# Nanobody swaps against xanthine phosphoribosyltransferase

Target, xanthine phosphoribosyltransferase from Pseudomonadota: MHELDQRIRAEAVYLGDGIVKLDSFLNHRIDTLLMTQIGVELARLLIAAGASSVSTVLTAETSGIAPALTTAQALGVPMVFARKKRPATLAAECYQSSARSHTKGEIATLYVSTEFLSRDDRVVIVDDFLGTGETAEALLDLVEQSSATLCGIGYVIEKVYEHGRDHMRKIDAPIVSLARIDIDNEQVVLR

Starting nanobody, numbered sequentially: QVQLQESGGGLVQAGGSLRLSCAASGSTSNINTMGWYRQAPGKEREFVAGITRLGVPSYADSVKGRFTISRDNAKNTVYLQMNSLKPEDTAVYYCAVRLWSRRGGLTFEASAVDYWGQGTQVTVSS

Computed backbone of the complex, before any changes:
Amino acid sequence: MHELDQRIRAEAVYLGDGIVKLDSFLNHRIDTLLMTQIGVELARLLIAAGASSVSTVLTAETSGIAPALTTAQALGVPMVFARKKRPATLAAECYQSSARSHTKGEIATLYVSTEFLSRDDRVVIVDDFLGTGETAEALLDLVEQSSATLCGIGYVIEKVYEHGRDHMRKIDAPIVSLARIDIDNEQVVLR
Amino acid sequence: QVQLQESGGGLVQAGGSLRLSCAASGSTSNINTMGWYRQAPGKEREFVAGITRLGVPSYADSVKGRFTISRDNAKNTVYLQMNSLKPEDTAVYYCAVRLWSRRGGLTFEASAVDYWGQGTQVTVSS
């Protein structure tokens, strides 16, 4: 996606230790025109990769919500986001990601009400970054518990140096990304 | 209530082209997805192409690369450009509208369509 690549080249900030800051347009201040374009392009890539008859877009709060919302709008479907804490408003039963899926440090348990994800759903997962793939593993656990069909996974930014695509190589669904970034001489580069 | 009016069908030689149009009228503010289905004699109605309000198209495998769907939201009109037509494309083509989807956007199941057009005949001679 040309416009996204240009914005990454102009505005990405490398903070060291593999941390990339895109706060000026993606993660804190959102460029809404660009974010709409991101959603349209993710929808096009997912369909081209074989995601058919999608019923819902699934993400986790918080940074994934904006690209998931615009992708859902582009697909003409609702979106659902997993919560990091069991809120009081979730009085109904929830799917909950397993503690084993979050054994690597500070990853929170994820919750989705059973009202909004079921075996009749055909789901795409959308998130802003593909890092190691641990958030995707938690969301996949929720999809499995619900018996929904996974149709694809879409990312705005893939951090190729974190190898999340390889960690998810056994998933029987397409994994797409709009931009692939790497670190070279302490600088963000596009692949 | 939504009313759909198709136009542009007809008889064409194999390898030829046709452009279908469908104008929606009435209560059109909640239209999300517009598309085309077709039905050959003795067969079930099948999905051909659909397009969301943001302009994201989807195609049946049998028409990919030959057909192009487009949409004019200001006119509430959907178009189907059909190129490289084959005799197996012979069918009645139905305009279809989905309002806000409760369970899916670009579904291939006819049961999810909220409004149907009257249909327009497309005949491709060999």

All structures and binding effects here are predicted by computation, not measured in a laboratory.

## Mutant 1

The starting nanobody, the first parent, receives p.Val56Phe and p.Gly104Gln. In CDR2, Val56 nestles against target Val40, Ala43, Arg44 and Ala74; in CDR3, Gly104 grazes target loops. Predicted affinity decreases sharply. No reliable pose emerges. Phenylalanine may overfill the space between the helices, though either swap could be responsible.

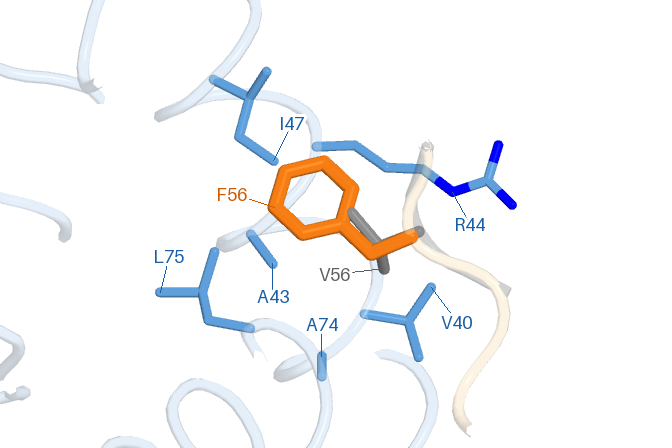
Binder p.Val56Phe overlaid on the parent's pose, old side chain gray and new orange, with target residues including Ala43, Arg44 and Ala74 blue. The close-ups each come from a single predicted structure, whose polar contacts are dashed; the discussion ignores those that don't recur across predictions.

## Mutant 2

Here p.Val56Asp changes the same helix-facing valine, and p.Ser101Gln replaces a serine brushing target Pro78. Computed binding goes down steeply. The binder's placement is uncertain; burying a charge among largely nonpolar neighbours is one plausible cost.

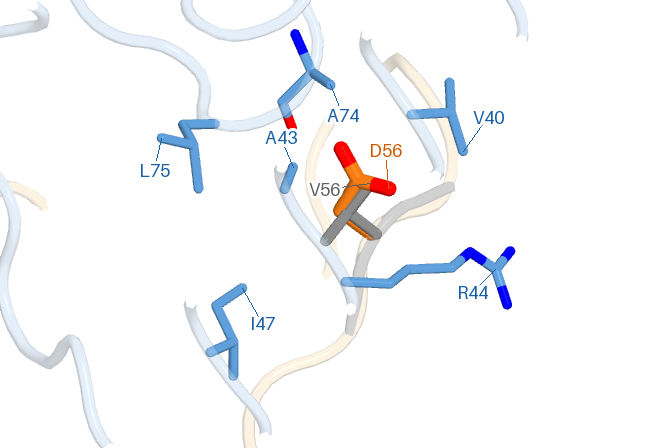
Binder p.Val56Asp overlaid on the parent's pose, near target Val40, Ala43 and Arg44.

## Mutant 3

The swaps are p.Leu54Lys and p.Ser58Thr. Leu54 rests on target Val40, Gln73 and Ala74, while Ser58 skims target Ile47. This mutant is predicted to bind far worse. No dependable complex forms, perhaps because charged lysine suits leucine's patch poorly.

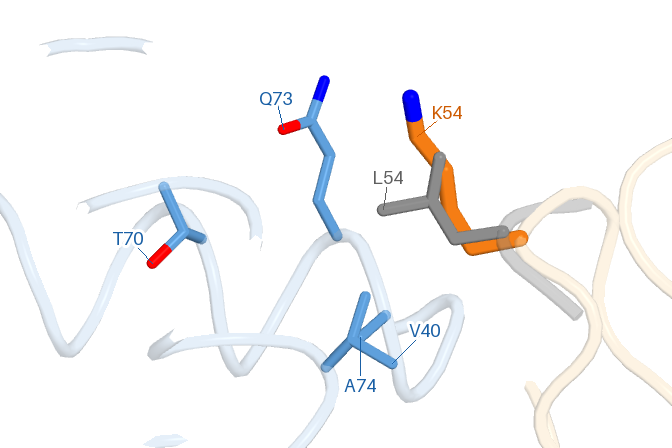
Binder p.Leu54Lys beside target Val40, Gln73 and Ala74.

## Mutant 4

In CDR3, p.Gly105Ile accompanies p.Phe108His. Gly105 shares a backbone hydrogen bond with target Val54, and Phe108 grazes target Ser52 and Ser53. Predicted affinity is essentially unchanged, so the parent stays. The bond disappears, but binder Leu106 settles against target Ser53 and Arg122, possibly compensating.

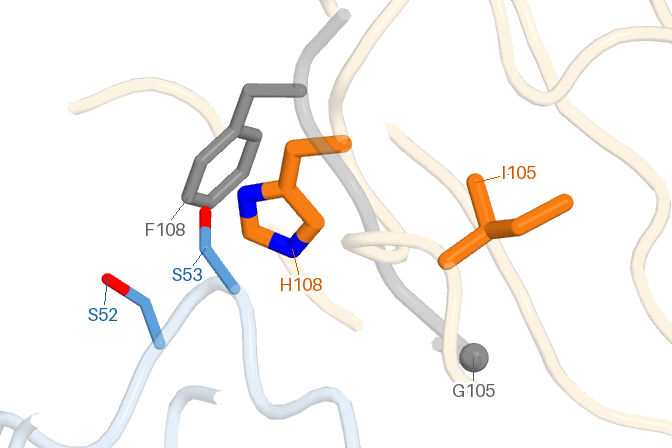
Binder p.Gly105Ile and p.Phe108His near target Ser52 and Ser53, with the parent overlaid on the new pose.

## Mutant 5

Next come p.Thr52Pro and p.Gly104Tyr. Thr52 hydrogen-bonds to the target's Ala74 backbone and lies against Ala74 and Leu75; Gly104 makes only glancing contacts. The pair is predicted to weaken binding. The pose is unresolved, but proline lacks threonine's bonding hydroxyl, which may contribute.

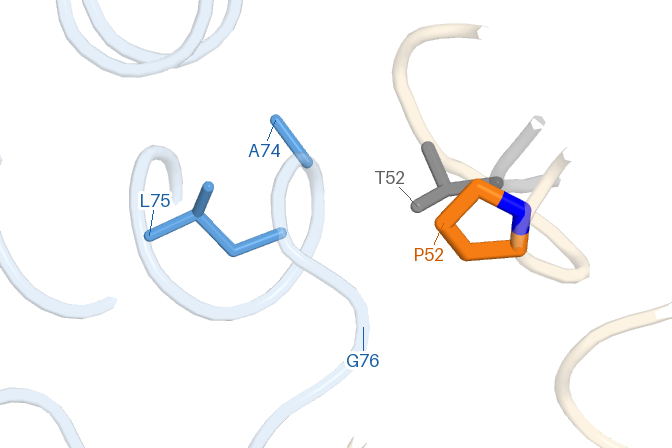
Binder p.Thr52Pro beside target Ala74, Leu75 and Gly76.

## Mutant 6

This mutant combines p.Leu54Lys with p.Leu106His. Leu54 sits on the target helices, and Leu106 brushes target Ile47, Ser53, Val54 and Leu75. Computed binding goes down. No clear pose results. Both Lys54 mutants fare poorly, casting suspicion on lysine without isolating it.

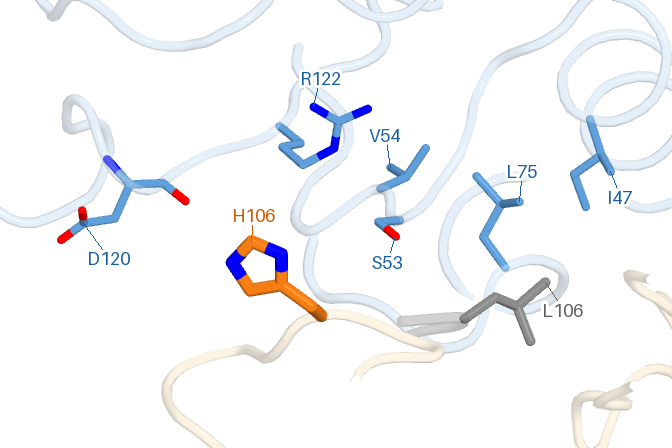
Binder p.Leu106His overlaid on the parent's pose, near target Ile47, Ser53, Val54 and Leu75.

## Mutant 7

In CDR2, p.Thr52Ser joins p.Gly55Asp. Thr52 contacts target Ala74 and Leu75, while the Gly55 backbone hydrogen-bonds to target Arg44. The result is expected to be a weaker binder. Its contacts are uncertain; losing threonine's methyl or glycine's backbone freedom could matter.

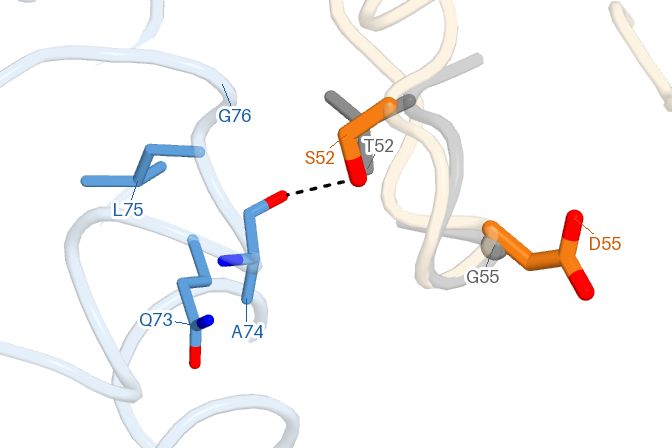
Binder p.Thr52Ser and p.Gly55Asp with target Gln73 through Gly76.

## Mutant 8

The swaps p.Thr107Asn and p.Phe108Lys replace residues that skim target Ser53, with Phe108 also near Ser52. Computed binding holds about level, and neither is kept. Both newcomers still graze Ser53, and binder Gly105 gains a backbone hydrogen bond with target Gly76. These side chains apparently matter little in this pose.

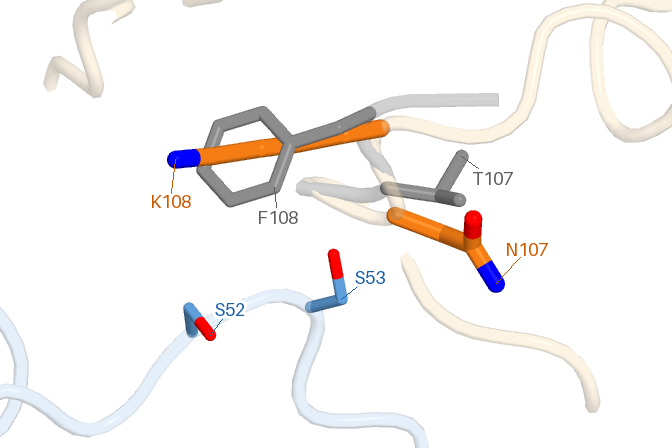
Binder p.Thr107Asn and p.Phe108Lys beside target Ser52 and Ser53.

## Mutant 9

Here p.Leu54Ser and p.Gly55Trp alter the leucine on target Val40, Gln73 and Ala74 and the glycine bonded to target Arg44. Predicted affinity decreases greatly. The binder cannot be placed reliably. Serine may supply too little nonpolar surface, or tryptophan may crowd the turn.

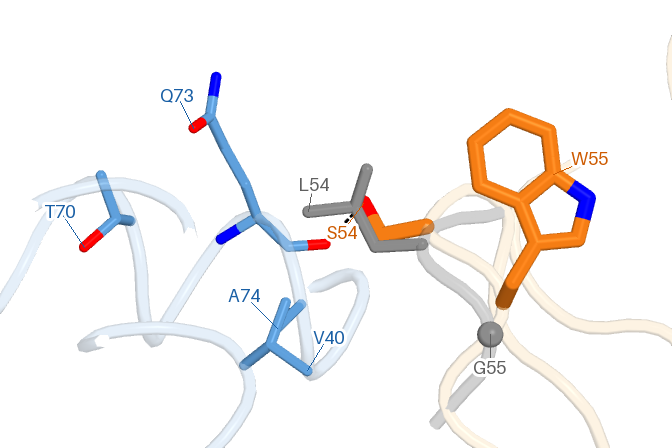
Binder p.Leu54Ser and p.Gly55Trp with target Val40, Gln73 and Ala74.

## Mutant 10

The single swap p.Arg103Gly removes a CDR3 side chain that hydrogen-bonds to target Ser118. It is predicted to strengthen binding, and this mutant becomes the parent. Gly103 has no lasting target contact, so the contacts do not explain the gain.

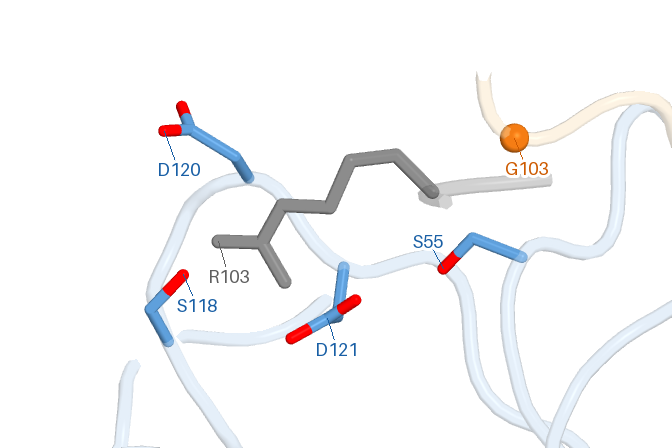
Binder p.Arg103Gly near target Ser118, Asp120 and Asp121.

## Mutant 11

With p.Trp100Tyr, a smaller aromatic replaces the CDR3 tryptophan now resting on target Gly76. The mutant is predicted to bind worse. Tyr100 makes no persistent contact, suggesting that the larger ring is needed to reach this loop.

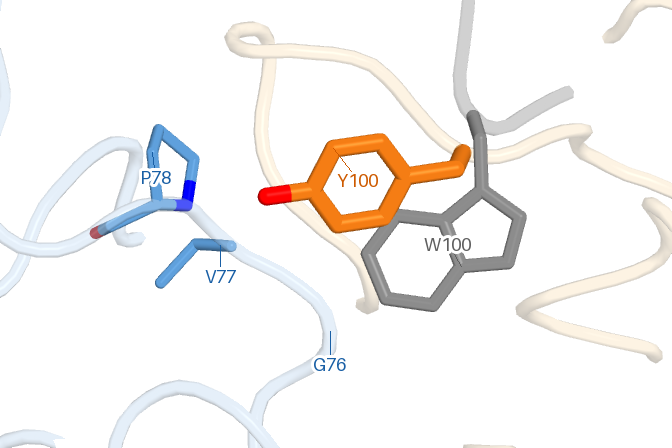
Binder p.Trp100Tyr beside target Gly76, Val77 and Pro78.

## Mutant 12

Now p.Ser58Leu replaces the serine skimming target Ile47, while p.Gly103Arg restores arginine at a position without steady contacts. Predicted affinity increases, making this the parent.

Leu58 lies against target Ile47 and Ser52, while Arg103 finds no stable partner. The pose shifts: binder Arg98 bonds to the target's Gly76 backbone, and binder Trp100 and Leu106 meet target Val77 and Ser55, respectively. Binder Thr107 loses a hydrogen bond to target Ser53. Only Leu58 now differs from the start, so it accounts for the gain over that design, plausibly through nonpolar packing.

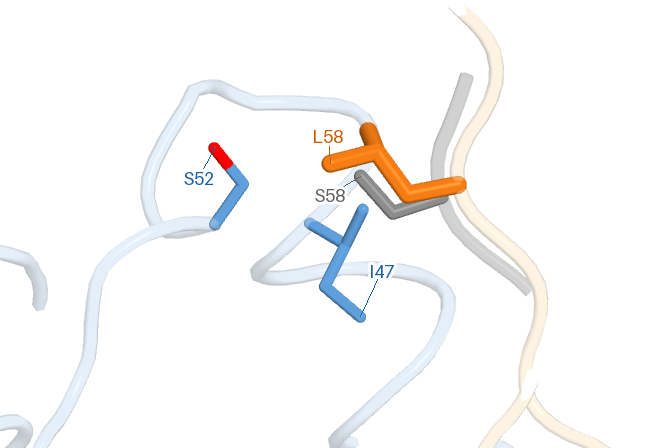
Binder p.Ser58Leu beside target Ile47 and Ser52.

## Mutant 13

The swaps are p.Gly105Asp and p.Thr107Asn. Gly105 grazes target Val54, Ser55 and Val77. Thr107 now pairs backbones with target Val54, and its hydroxyl bonds to the target's Val54 and Leu75 backbones. Computed binding goes down.

Asp105 forms a salt bridge with target Arg122, but the binder's Thr107 and Arg98 bonds vanish, and its Leu106 trades target Ser55 and Arg122 for Ile47. The bridge seemingly cannot repay those losses.

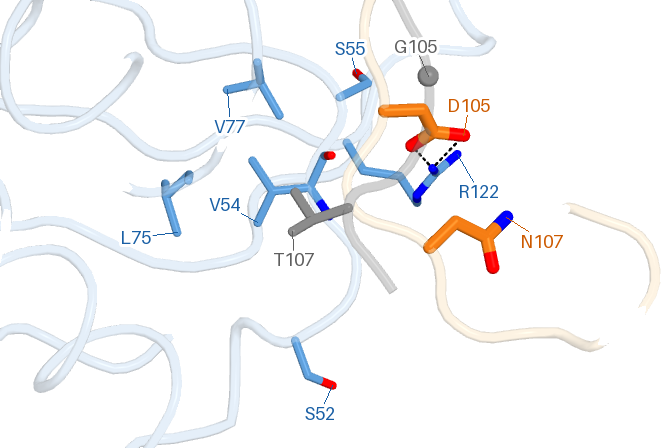
Binder p.Gly105Asp and p.Thr107Asn with target Val54, Leu75 and Arg122.

## Mutant 14

This time p.Thr107Asn alone replaces the threonine bonded to target Val54 and Leu75. Predicted affinity decreases. Asn107 merely brushes target Ser53, and the pose moves. Binder Arg103 gains a salt bridge with target Asp121, but the binder's Leu58 packing and Arg98 bond are lost. Asparagine was tolerated in mutant 8, probably because Thr107 then had little to lose.

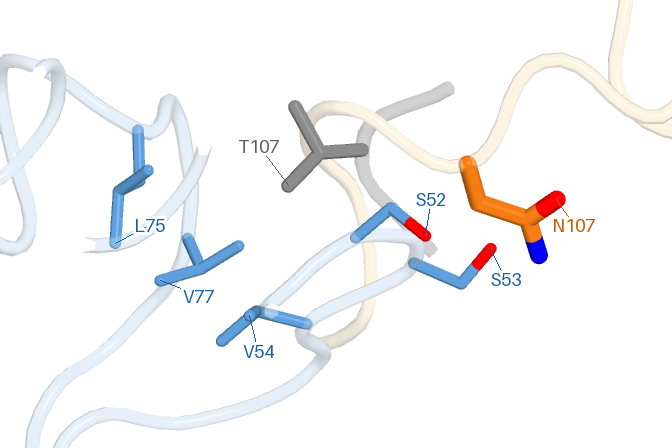
Binder p.Thr107Asn near target Ser53, Val54 and Leu75.

## Mutant 15

Here p.Pro57Ala accompanies p.Ala110Val. In CDR2, Pro57 lightly touches target Arg44 and Ile47; in CDR3, Ala110 has no steady contact. The mutant is expected to be a stronger binder and becomes the parent.

Ala57 only grazes Ile47, and Val110 has no lasting partner. In a shifted pose, binder Leu106 pairs backbones with target Ser53, which binder Thr107 also hydrogen-bonds to and rests against. The binder's Leu58 packing and Arg98 bond disappear. The benefit looks indirect, perhaps through loop shape, and cannot be assigned to either swap.

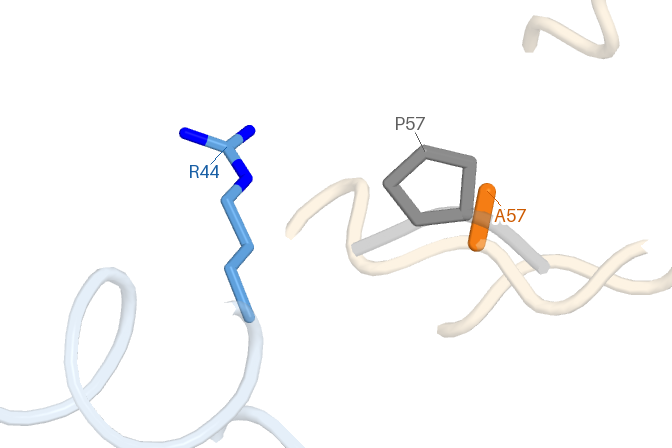
Binder p.Pro57Ala beside target Arg44.

## Mutant 16

The swap p.Leu106Ile changes the residue whose backbone bonds to target Ser53. It is predicted to weaken binding. Ile106 only skims target Ser53 and Val54, and binder Thr107 loses its packing, although binder Leu58 regains target Ile47. Branching beside the backbone may disturb the bond's geometry.

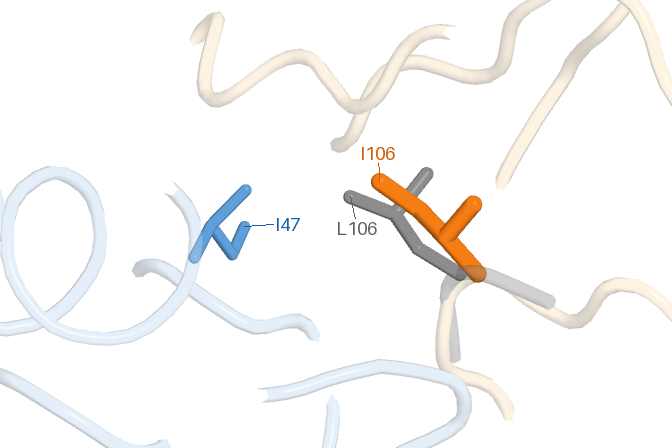
Binder p.Leu106Ile near target Ile47.

## Mutant 17

Two serines enter through p.Thr52Ser and p.Leu106Ser. Thr52 bonds to target Ala74 and presses against it and Leu75; Leu106 pairs backbones with target Ser53. Computed binding goes down sharply.

Ser52 in the binder keeps the hydrogen bond but loses the packing. Ser106 contacts target Ser53 and Val54, replacing the backbone pairing with a side-chain bond. As the pose shifts, binder Val56 and Leu58 reach target Val40 and Ser52, respectively, while binder Thr107 releases Ser53. Both serines may be too small, though their effects are not separated.

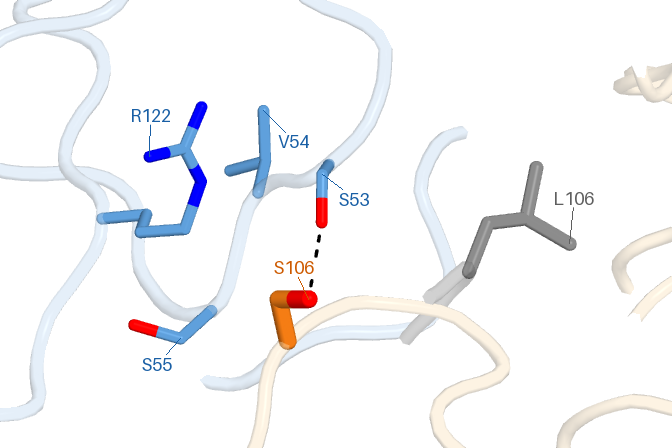
Binder p.Leu106Ser near target Ser53 and Val54, with the parent overlaid on the new pose.

## Mutant 18

With p.Leu106Pro, proline replaces the leucine bonded to the target's Ser53 backbone. This mutant is predicted to bind much worse. Pro106 only grazes Ser53, and binder Phe108 loses its packing against target Ser52. Proline lacks an amide hydrogen and restricts the backbone, either of which could break the pairing.

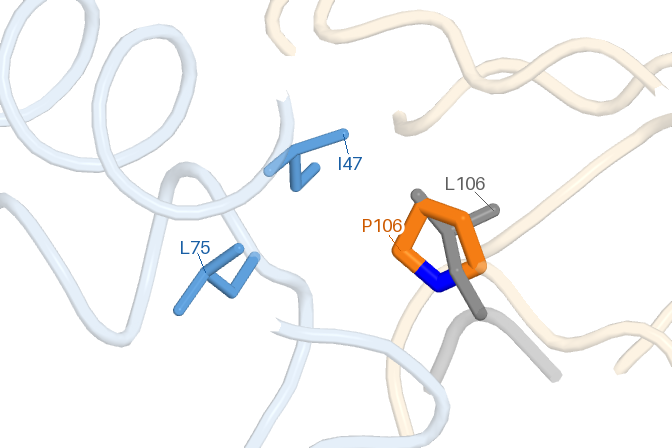
Binder p.Leu106Pro near target Ile47 and Leu75.

## The resulting design

Mutant 15 is the best overall, carrying p.Pro57Ala, p.Ser58Leu and p.Ala110Val. It is predicted to bind far better than the start, with a confidently modelled interface.

Final sequence: QVQLQESGGGLVQAGGSLRLSCAASGSTSNINTMGWYRQAPGKEREFVAGITRLGVALYADSVKGRFTISRDNAKNTVYLQMNSLKPEDTAVYYCAVRLWSRRGGLTFEVSAVDYWGQGTQVTVSS

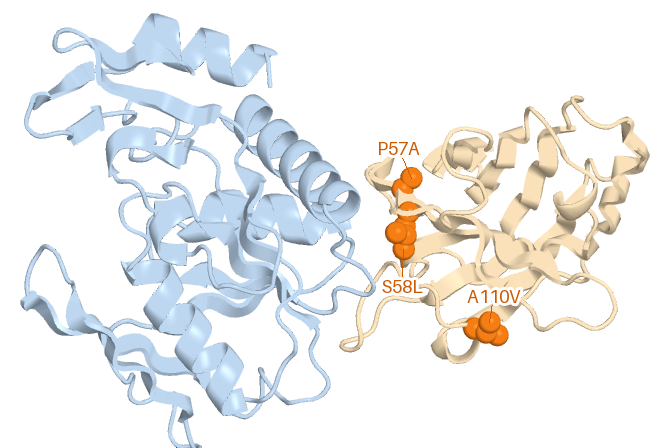
The final complex, target pale blue and binder pale orange, with side chains that differ from the start as orange spheres.

## What this target wants

The predictions favor compact, largely nonpolar CDR2 side chains against the target helices: Leu54 on target Val40, Gln73 and Ala74, and Val56 on target Ala43, Arg44 and Ala74. Binder Thr52 supplies both a hydroxyl for the Ala74 backbone and packing against target Leu75. Binder Asn32 bonds to the backbone of target Gly76, which the large ring of binder Trp100 also covers.

Along the target's Ser52 and Ser53, the favored CDR3 has leucine at 106 with its backbone paired, threonine at 107 for hydrogen bonding, and Phe108 packed alongside. Binder Leu58 and the Ala57 and Val110 pair each improve predicted binding when introduced, although Leu58's packing does not persist.

The predictions disfavor isoleucine or proline at binder position 106, tyrosine at 100, and asparagine at 107 once threonine is engaged. Paired swaps also argue against charge or large size changes across binder positions 52 to 56, and new salt bridges appear to be poor trades for hydrogen bonds to the target's backbone.